# Fitting a helical minibinder to strands and a polar loop

An exposed protein surface that mixes greasy and charged groups poses a chemical problem: a binder must cover the hydrophobic parts without stranding polar atoms that would otherwise be satisfied by water. Here the target was a Halobacterial output domain-containing protein from Halobacteria, possibly just one domain of it, and the binder was a helical chain of 75 residues.

Target sequence: MSETVESQFTVRDIVNDDIWLKDLNRGLTVAVEATSPHYTAEIRQKISDLSTGDTITAELESQNQLRTIWVFDDVEVETEGTAHRATV

Starting binder: SEIKRLLETFGRIYEENAGRSLDEIIDRLAAAFRRVYPNVDADDARRALREAFEENPGDPKRALKVALPGLMNLV

The predicted pose of the binder on its target:
């Protein structure tokens, strides 16, 4: 049985096909898969817009019994980090 | 990034020790993690690594990815 969590996160890093988040409420680190056959086009678009340093609100569903790998059920960017742009 | 560097370090250690037992590989990975975070308990680090390799037999890159959130949560 999978677990679902809703929280606020900071995007710590994007490494290959994984998005690494820090849970701002519990301080936990999680890895979220950037691709899944179950993602809607809307979720895929939101994922493609994420950058390191963003603060997001997300609903996650666990993909393994160790609860270290997750997928997005929903995601919204709350605050864009400076990594989105390098210009004035 | 720290996560990218840890994954690269873990990958190198795994490749350098691929002929060794899983226990020996886990010991070396845990030691490397504890050089970065010396307050992490050795048995806890080894357990997180072992669980990840047991969950992902035959896929060491995935096992290392699976282990790292658990290791970071010990910090």
């Amino acid at each position: 049985m999978s677990e679902t969590v809703e929280s606020q996160f900071t995007v710590r890093d994007i490494v290959n096909d994984d998005i690494w988040l820090k849970d701002l409420n519990r301080g936990l680190t999680v890895a979220v898969e950037a691709t899944s056959p179950h993602y809607t086009a809307e979720i895929r678009q939101k994922i493609s817009d994420l950058s390191t340093g963003d603060t997001i609100t997300a609903e996650l569903e666990s993909q393994n019994q160790l609860r270290t790998i997750w997928v997005f059920d929903d995601v919204e960017v709350e605050t864009e980090g400076t990594a989105h742009r390098a210009t004035v | 990034s720290e996560i990218k560097r840890l994954l690269e370090t873990f990958g190198r250690i795994y490749e350098e020790n691929a002929g060794r037992s899983l226990d020996e590989i886990i010991d070396r990975l845990a030691a490397a993690f504890r050089r970065v975070y010396p307050n992490v308990d050795a048995d806890d680090a080894r357990r997180a690594l072992r669980e990840a390799f047991e969950e992902n037999p035959g896929d060491p890159k995935r096992a290392l990815k699976v282990a790292l959130p658990g290791l970071m949560n010990l910090v």

The target's strands offered hydrophobic V15, W20 and I69 alongside acidic D13, D18 and E33, while a loop presented N64, Q65, L66 and T68. All structures and outcomes below came from computation, with no laboratory assay behind them. Every change was made to the binder, and each trial was compared with the running best.

## Helices 1 and 4 against the strands

Trial 1 combined K4R in helix 1 with P69V in helix 4 and was predicted to improve binding greatly. K4 had only grazed target D13 and V15, whereas arginine rested against V15. Valine kept proline's contacts with target W20 and T68. Unlike proline, it has a backbone NH, which may have suited the helix. Neither change could take sole credit, and both entered the running best.

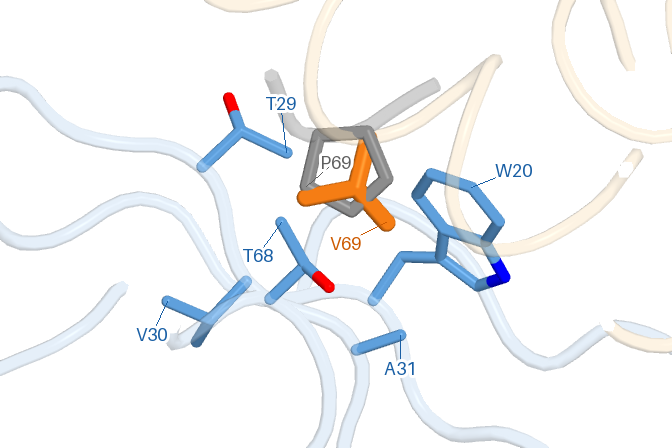
P69V is shown with target W20, T29, V30, A31 and T68, with the old side chain gray, the new one orange and target residues blue. These views use one predicted model apiece and draw its polar contacts as dashes; the description keeps to bonds found in a majority of the models.

In trial 2, R4Y with L68M in helix 4 was expected to reduce affinity sharply. Tyrosine still met target V15, and methionine, like leucine, lay against target W20. The unchanged contacts left this result unexplained, and the pair was dropped.

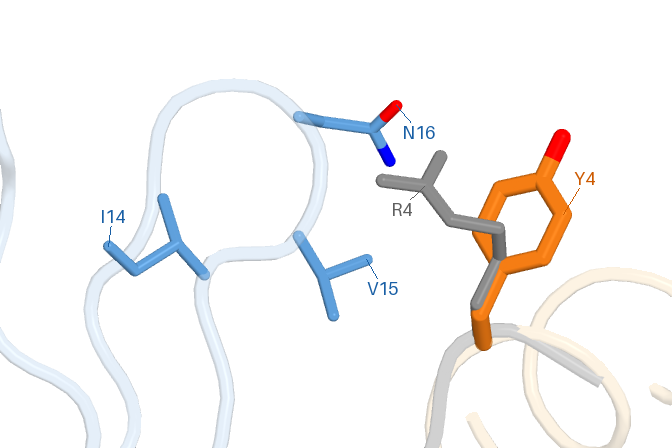
R4Y is shown with target I14, V15 and N16.

Trial 3 paired S1I, at the N-terminus, with K65Q in helix 4, and predicted binding was severely impaired. Isoleucine could not reproduce serine's hydrogen bond to target D13. Lysine had touched target D18 and I69 and formed a salt bridge with D18, while glutamine offered only a hydrogen bond to D18. Both changes plausibly served the acidic surface less well, and neither was kept.

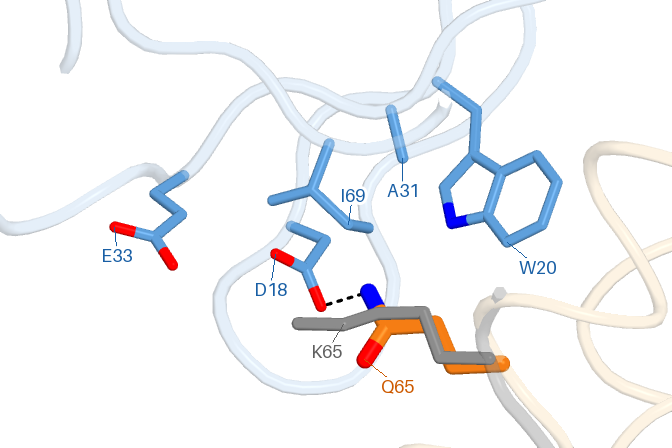
K65Q is shown with target D18, W20, A31, E33 and I69.

## The polar contacts of helices 3 and 4

For trial 4, E55R in helix 3 and R62F in helix 4 brought a large drop in expected affinity. E55 had hydrogen-bonded to target N64 and the backbone of target Q65 and L66. Arginine, a donor replacing an acceptor, managed a hydrogen bond to target Q65 and contact with L66. Phenylalanine touched target I69 but surrendered R62's salt bridge to target E33. The new hydrophobic contact apparently did not compensate, and the running best stood.

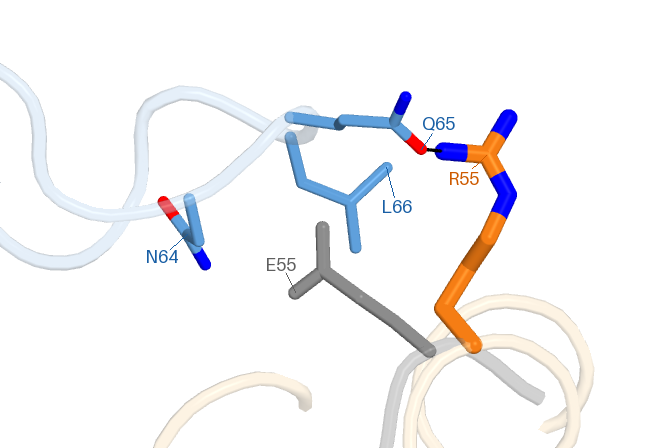
E55R is shown with target N64, Q65 and L66.

R62V and M72W, both in helix 4, were predicted to impair binding badly in trial 5. Valine lost the salt bridge to target E33 and found no lasting partner. Tryptophan kept methionine's contact with target T29 and reached target R12, but binder E55 lost its hydrogen bond to target N64. Lost polar pairing may have outweighed the extra coverage, so the pair went no further.

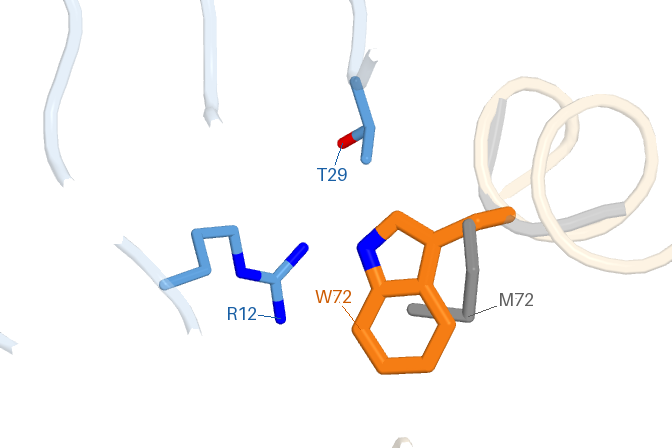
M72W is shown with target R12 and T29.

Trial 6 introduced K65N and N73L in helix 4 and was expected to reduce affinity greatly. The complex could not be modelled reliably, so the new contacts were unknown. Chemically, asparagine lacked the charge that had paired with target D18, and leucine lacked the amide that could hydrogen-bond to the backbone of target T29. Both were discarded.

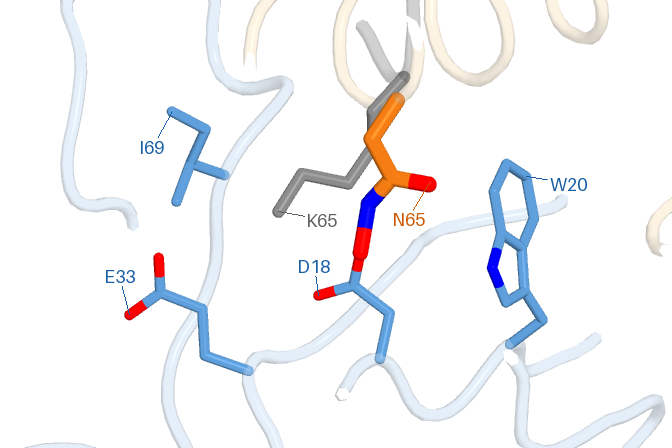
K65N is shown with target D18, W20, E33 and I69.

With K65F and V69S, trial 7 was predicted to impair binding heavily. Phenylalanine lay against target D18, W20 and A31, leaving the aspartate without its lysine partner. Serine kept valine's neighbors and added a hydrogen bond to the backbone of target T68, while binder E55 lost its backbone partners in the target loop. The rejected pair may have put greasy and polar groups in each other's places.

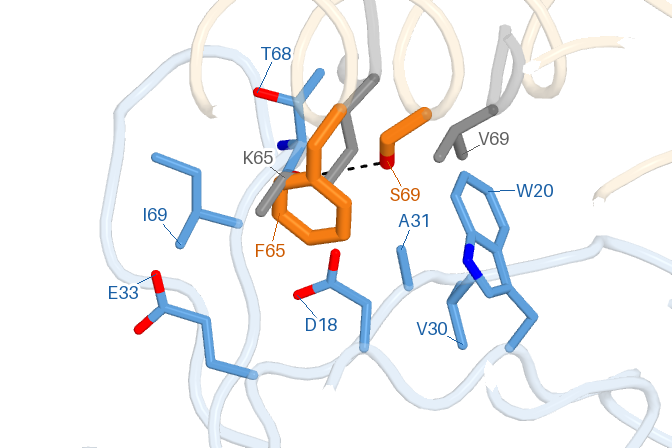
K65F and V69S are shown with target D18, W20, V30, A31, E33, T68 and I69.

## Helix 3 and the target loop

Trial 8 changed helix 3 with E51L and E55N, and expected affinity fell steeply. Both new residues still touched target L66, as the glutamates had, but asparagine made none of E55's hydrogen bonds. Although it can accept such bonds, it is shorter and uncharged, which may explain the loss. Neither change was retained.

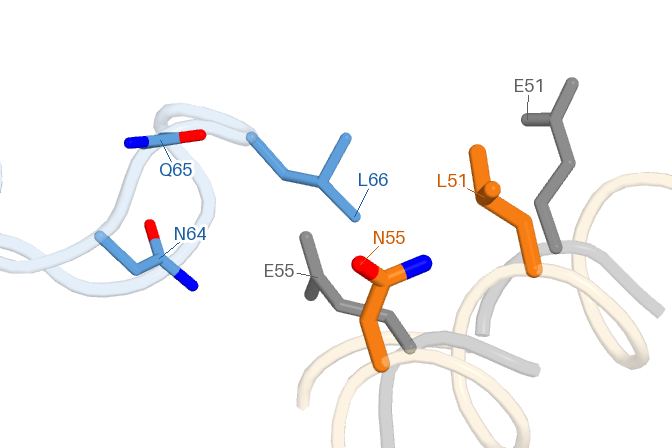
E55N and E51L are shown with target N64, Q65 and L66.

E51D with E55K, in trial 9, was likewise predicted to impair binding greatly. The shorter aspartate scarcely reached target L66. Lysine touched L66, but its ammonium group cannot accept hydrogen bonds, and those made by E55 disappeared. The running best was unchanged.

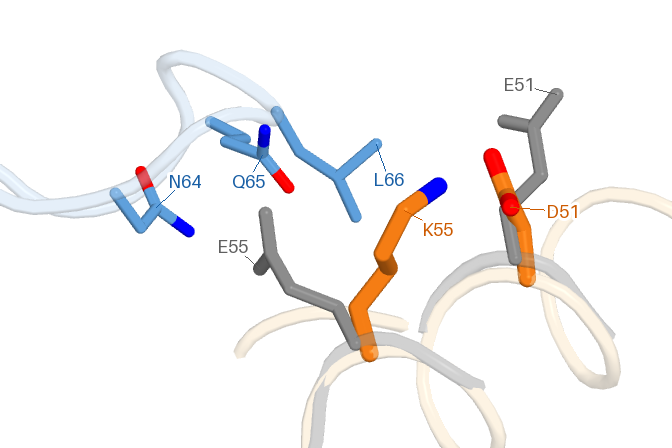
E55K and E51D are shown with target N64, Q65 and L66.

Trial 10 joined E55K to N73H and was expected to reduce affinity markedly. Histidine preserved asparagine's contacts with target L28 and T29, including the backbone hydrogen bond, whereas lysine again lost the hydrogen bonds to the loop. Binder I3 also left target V15. Position 55 was the likelier cause, though it was not isolated, and both changes were set aside.

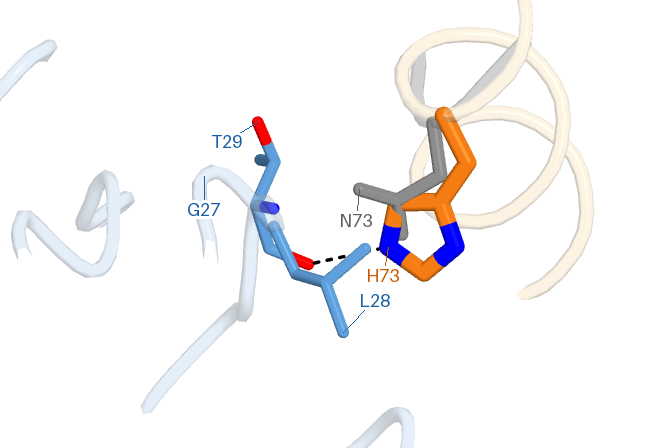
N73H is shown with target G27, L28 and T29.

## Hydrophobic patches and their polar borders

In trial 11, I3A in helix 1 and V66S in helix 4 were predicted to impair binding. Isoleucine had spanned target V15 and W20, while alanine touched D13 and W20 but missed V15. Serine exchanged valine's nonpolar contacts with target T68 and I69 for a hydrogen bond to T68. Reduced hydrophobic coverage was a plausible cost, and the pair was not adopted.

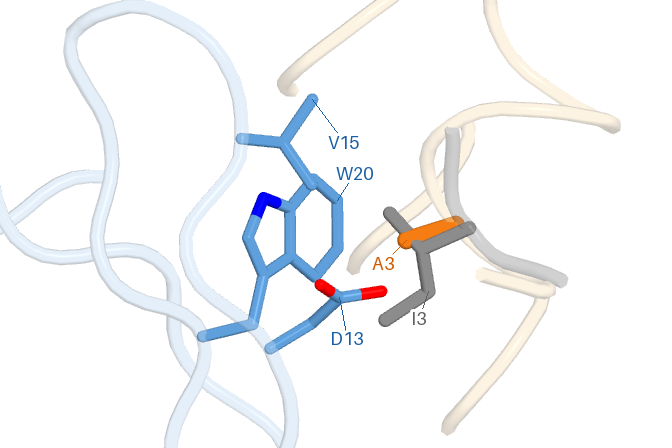
I3A is shown with target D13, V15 and W20.

Trial 12 tested K65P and N73G, with a large predicted loss of affinity. Proline only brushed target D18 and W20, giving up the salt bridge, and glycine lost steady contact with target L28 and T29. Binder R62 also parted from target E33. Both new residues tend to destabilize helices, which may have added to the damage. Neither was kept.

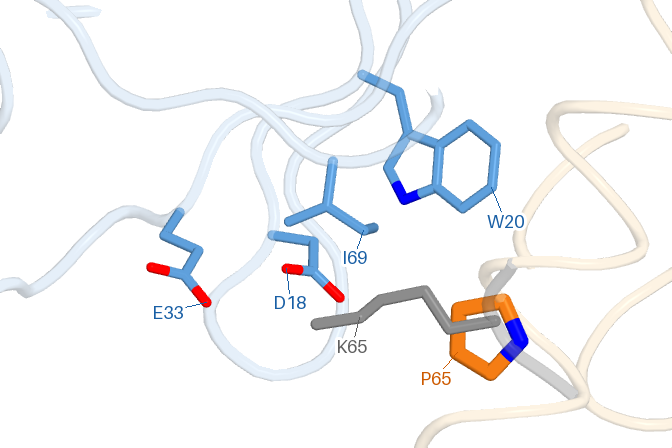
K65P is shown with target D18, W20, E33 and I69.

E51A and V66S, in trial 13, were expected to enhance affinity. Alanine still touched target L66, so that contact needed no carboxylate. Serine hydrogen-bonded to target T68 and this time retained valine's contact with target I69. Binder K65 gained a salt bridge to target E33, and both K65 and binder V69 reached target A31. The contrast with trial 11 suggested that I3A had been costly there, but did not show which change helped here. Both joined the running best.

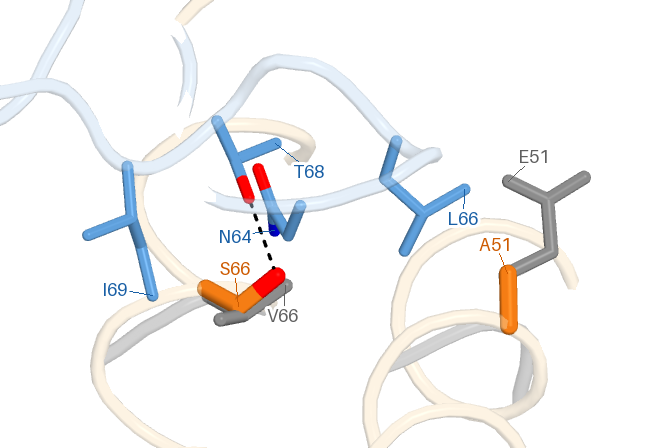
V66S and E51A are shown with target N64, L66, T68 and I69.

## Around W20 and the neighboring surface

Trial 14 combined L7M in helix 1 with V75A at the C-terminus and left predicted binding about the same. Leucine had touched target V15, whereas methionine just skimmed target W20. Neither residue at position 75 had a lasting target contact. Both sites seemed peripheral, and the running best remained.

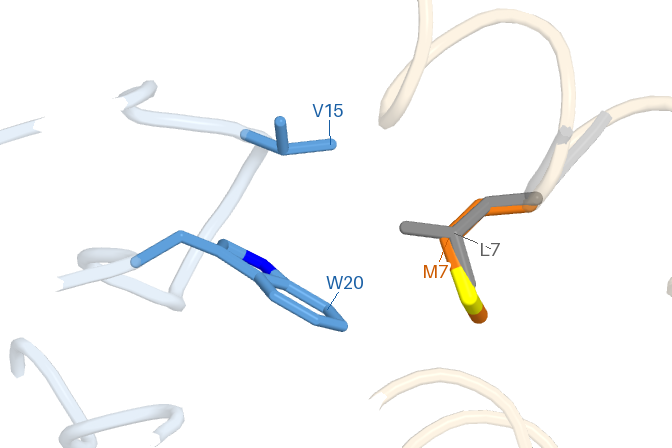
L7M is shown with target V15 and W20.

R4Y and V69Q were predicted to impair binding severely in trial 15. Tyrosine stayed against target V15 but lost the hydrogen bond that R4 now made to the backbone of target I14. Glutamine kept valine's contacts with target W20 and T68 and hydrogen-bonded to the backbone of target T29, A31 and R67, yet binder N73 lost its snug contact with target L28 and T29. Burying an amide costs hydration energy, which the new bonds may not have repaid. The pair was rejected.

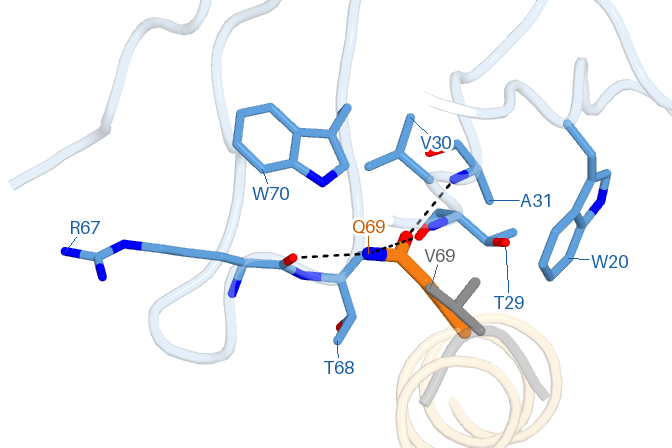
V69Q is shown with target W20, T29, V30, A31, R67, T68 and W70.

Trial 16 paired L7M with L49V in helix 3, and expected affinity hardly moved. Methionine traded contact with target V15 for W20, apparently an even hydrophobic exchange. Position 49 made no steady target contact before or after. Neither change was carried forward.

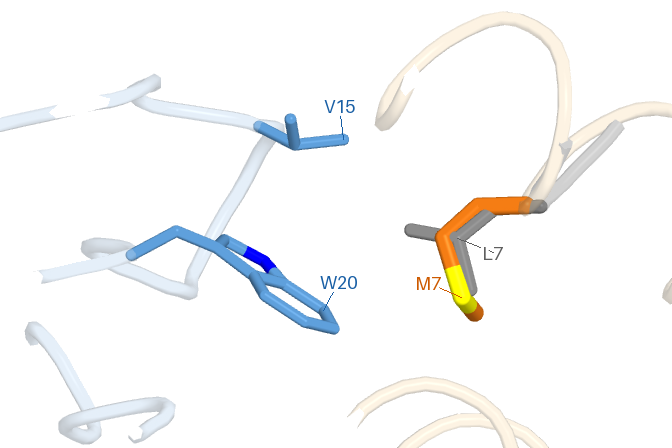
L7M is shown with target V15 and W20.

For trial 17, L7M and M72L made little difference to predicted binding. Methionine again moved to target W20, while leucine at 72 kept contact with target T29 and also reached W20. Further covering that ring brought no evident benefit, so the running best held.

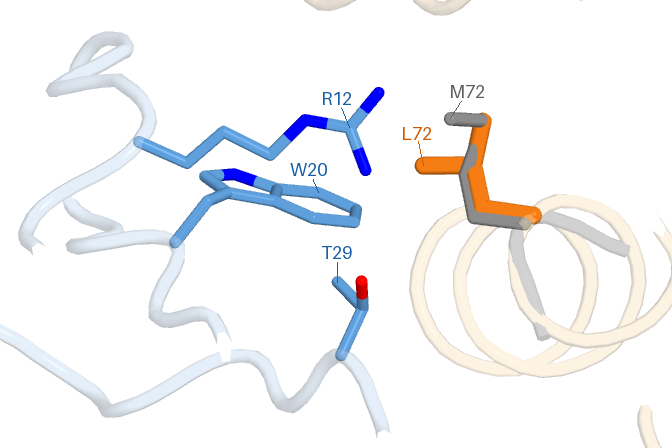
M72L is shown with target R12, W20 and T29.

In trial 18, R4T and L7Y were expected to reduce affinity. Threonine only grazed target D13 and V15 and lost arginine's hydrogen bond to the backbone of target I14. Tyrosine kept contact with V15, reached target W20 and hydrogen-bonded to target D18. These gains may not have offset the loss of arginine's reach, and both changes were dropped.

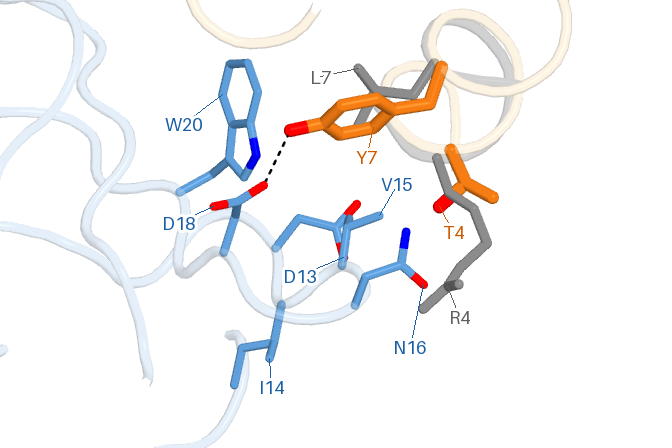
L7Y and R4T are shown with target D13, I14, V15, N16, D18 and W20.

Trial 19 made R62K and S66Q and was predicted to impair binding greatly. Despite keeping the charge, lysine lost arginine's contacts with target E33 and I69. Glutamine still touched I69 but hydrogen-bonded to target N64 instead of T68. Binder K65 also lost its bridge to target E33, and binder E55 its bond to the backbone of target L66. Side-chain geometry therefore seemed to matter beyond charge or polarity, and neither change was kept.

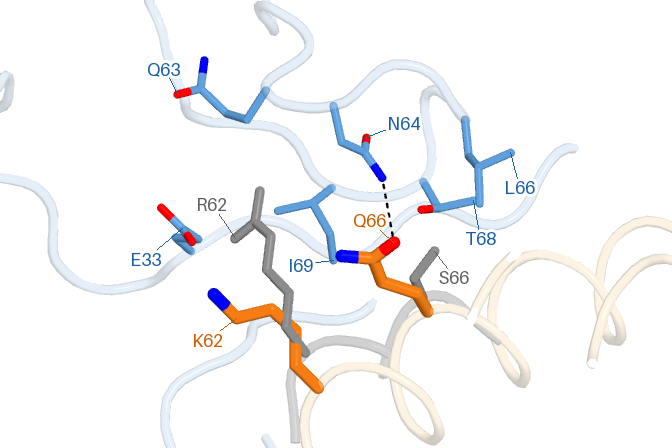
S66Q and R62K are shown with target E33, Q63, N64, L66, T68 and I69.

## The whole interface

The overall best came from trial 13 and carried K4R, E51A, V66S and P69V. It was predicted to bind far better than the starting design, with a confidently modelled interface.

Final binder: SEIRRLLETFGRIYEENAGRSLDEIIDRLAAAFRRVYPNVDADDARRALRAAFEENPGDPKRALKSALVGLMNLV

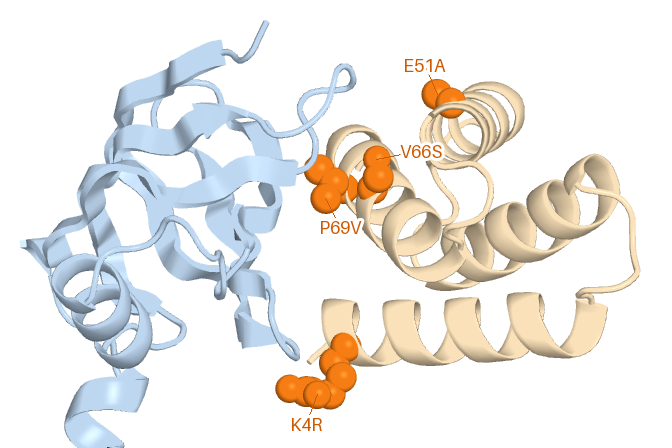
The final complex is shown with the target pale blue, the binder pale orange and side chains that differ from the start as orange spheres.

Because changes came in pairs, preferences at single positions remained inferences. The predictions favored hydrophobic binder residues I3, L68 and V69 around target W20, with R4 reaching target V15 and the I14 backbone. They favored R62 and K65 facing target E33 and D18, and E55 accepting hydrogen bonds from the target loop. Small residues suited binder positions 51 and 66, with serine at 66 bonding to target T68, while S1 and N73 supplied polar contacts to target D13 and T29. Positions 7, 49, 72 and 75 tolerated conservative hydrophobic swaps.

The predictions argued against replacing binder E55, R62 or K65, trimming I3, putting tyrosine or threonine at 4, or making position 69 polar. New contacts elsewhere generally did not make up for losing the salt bridges or the hydrogen bonds to the loop.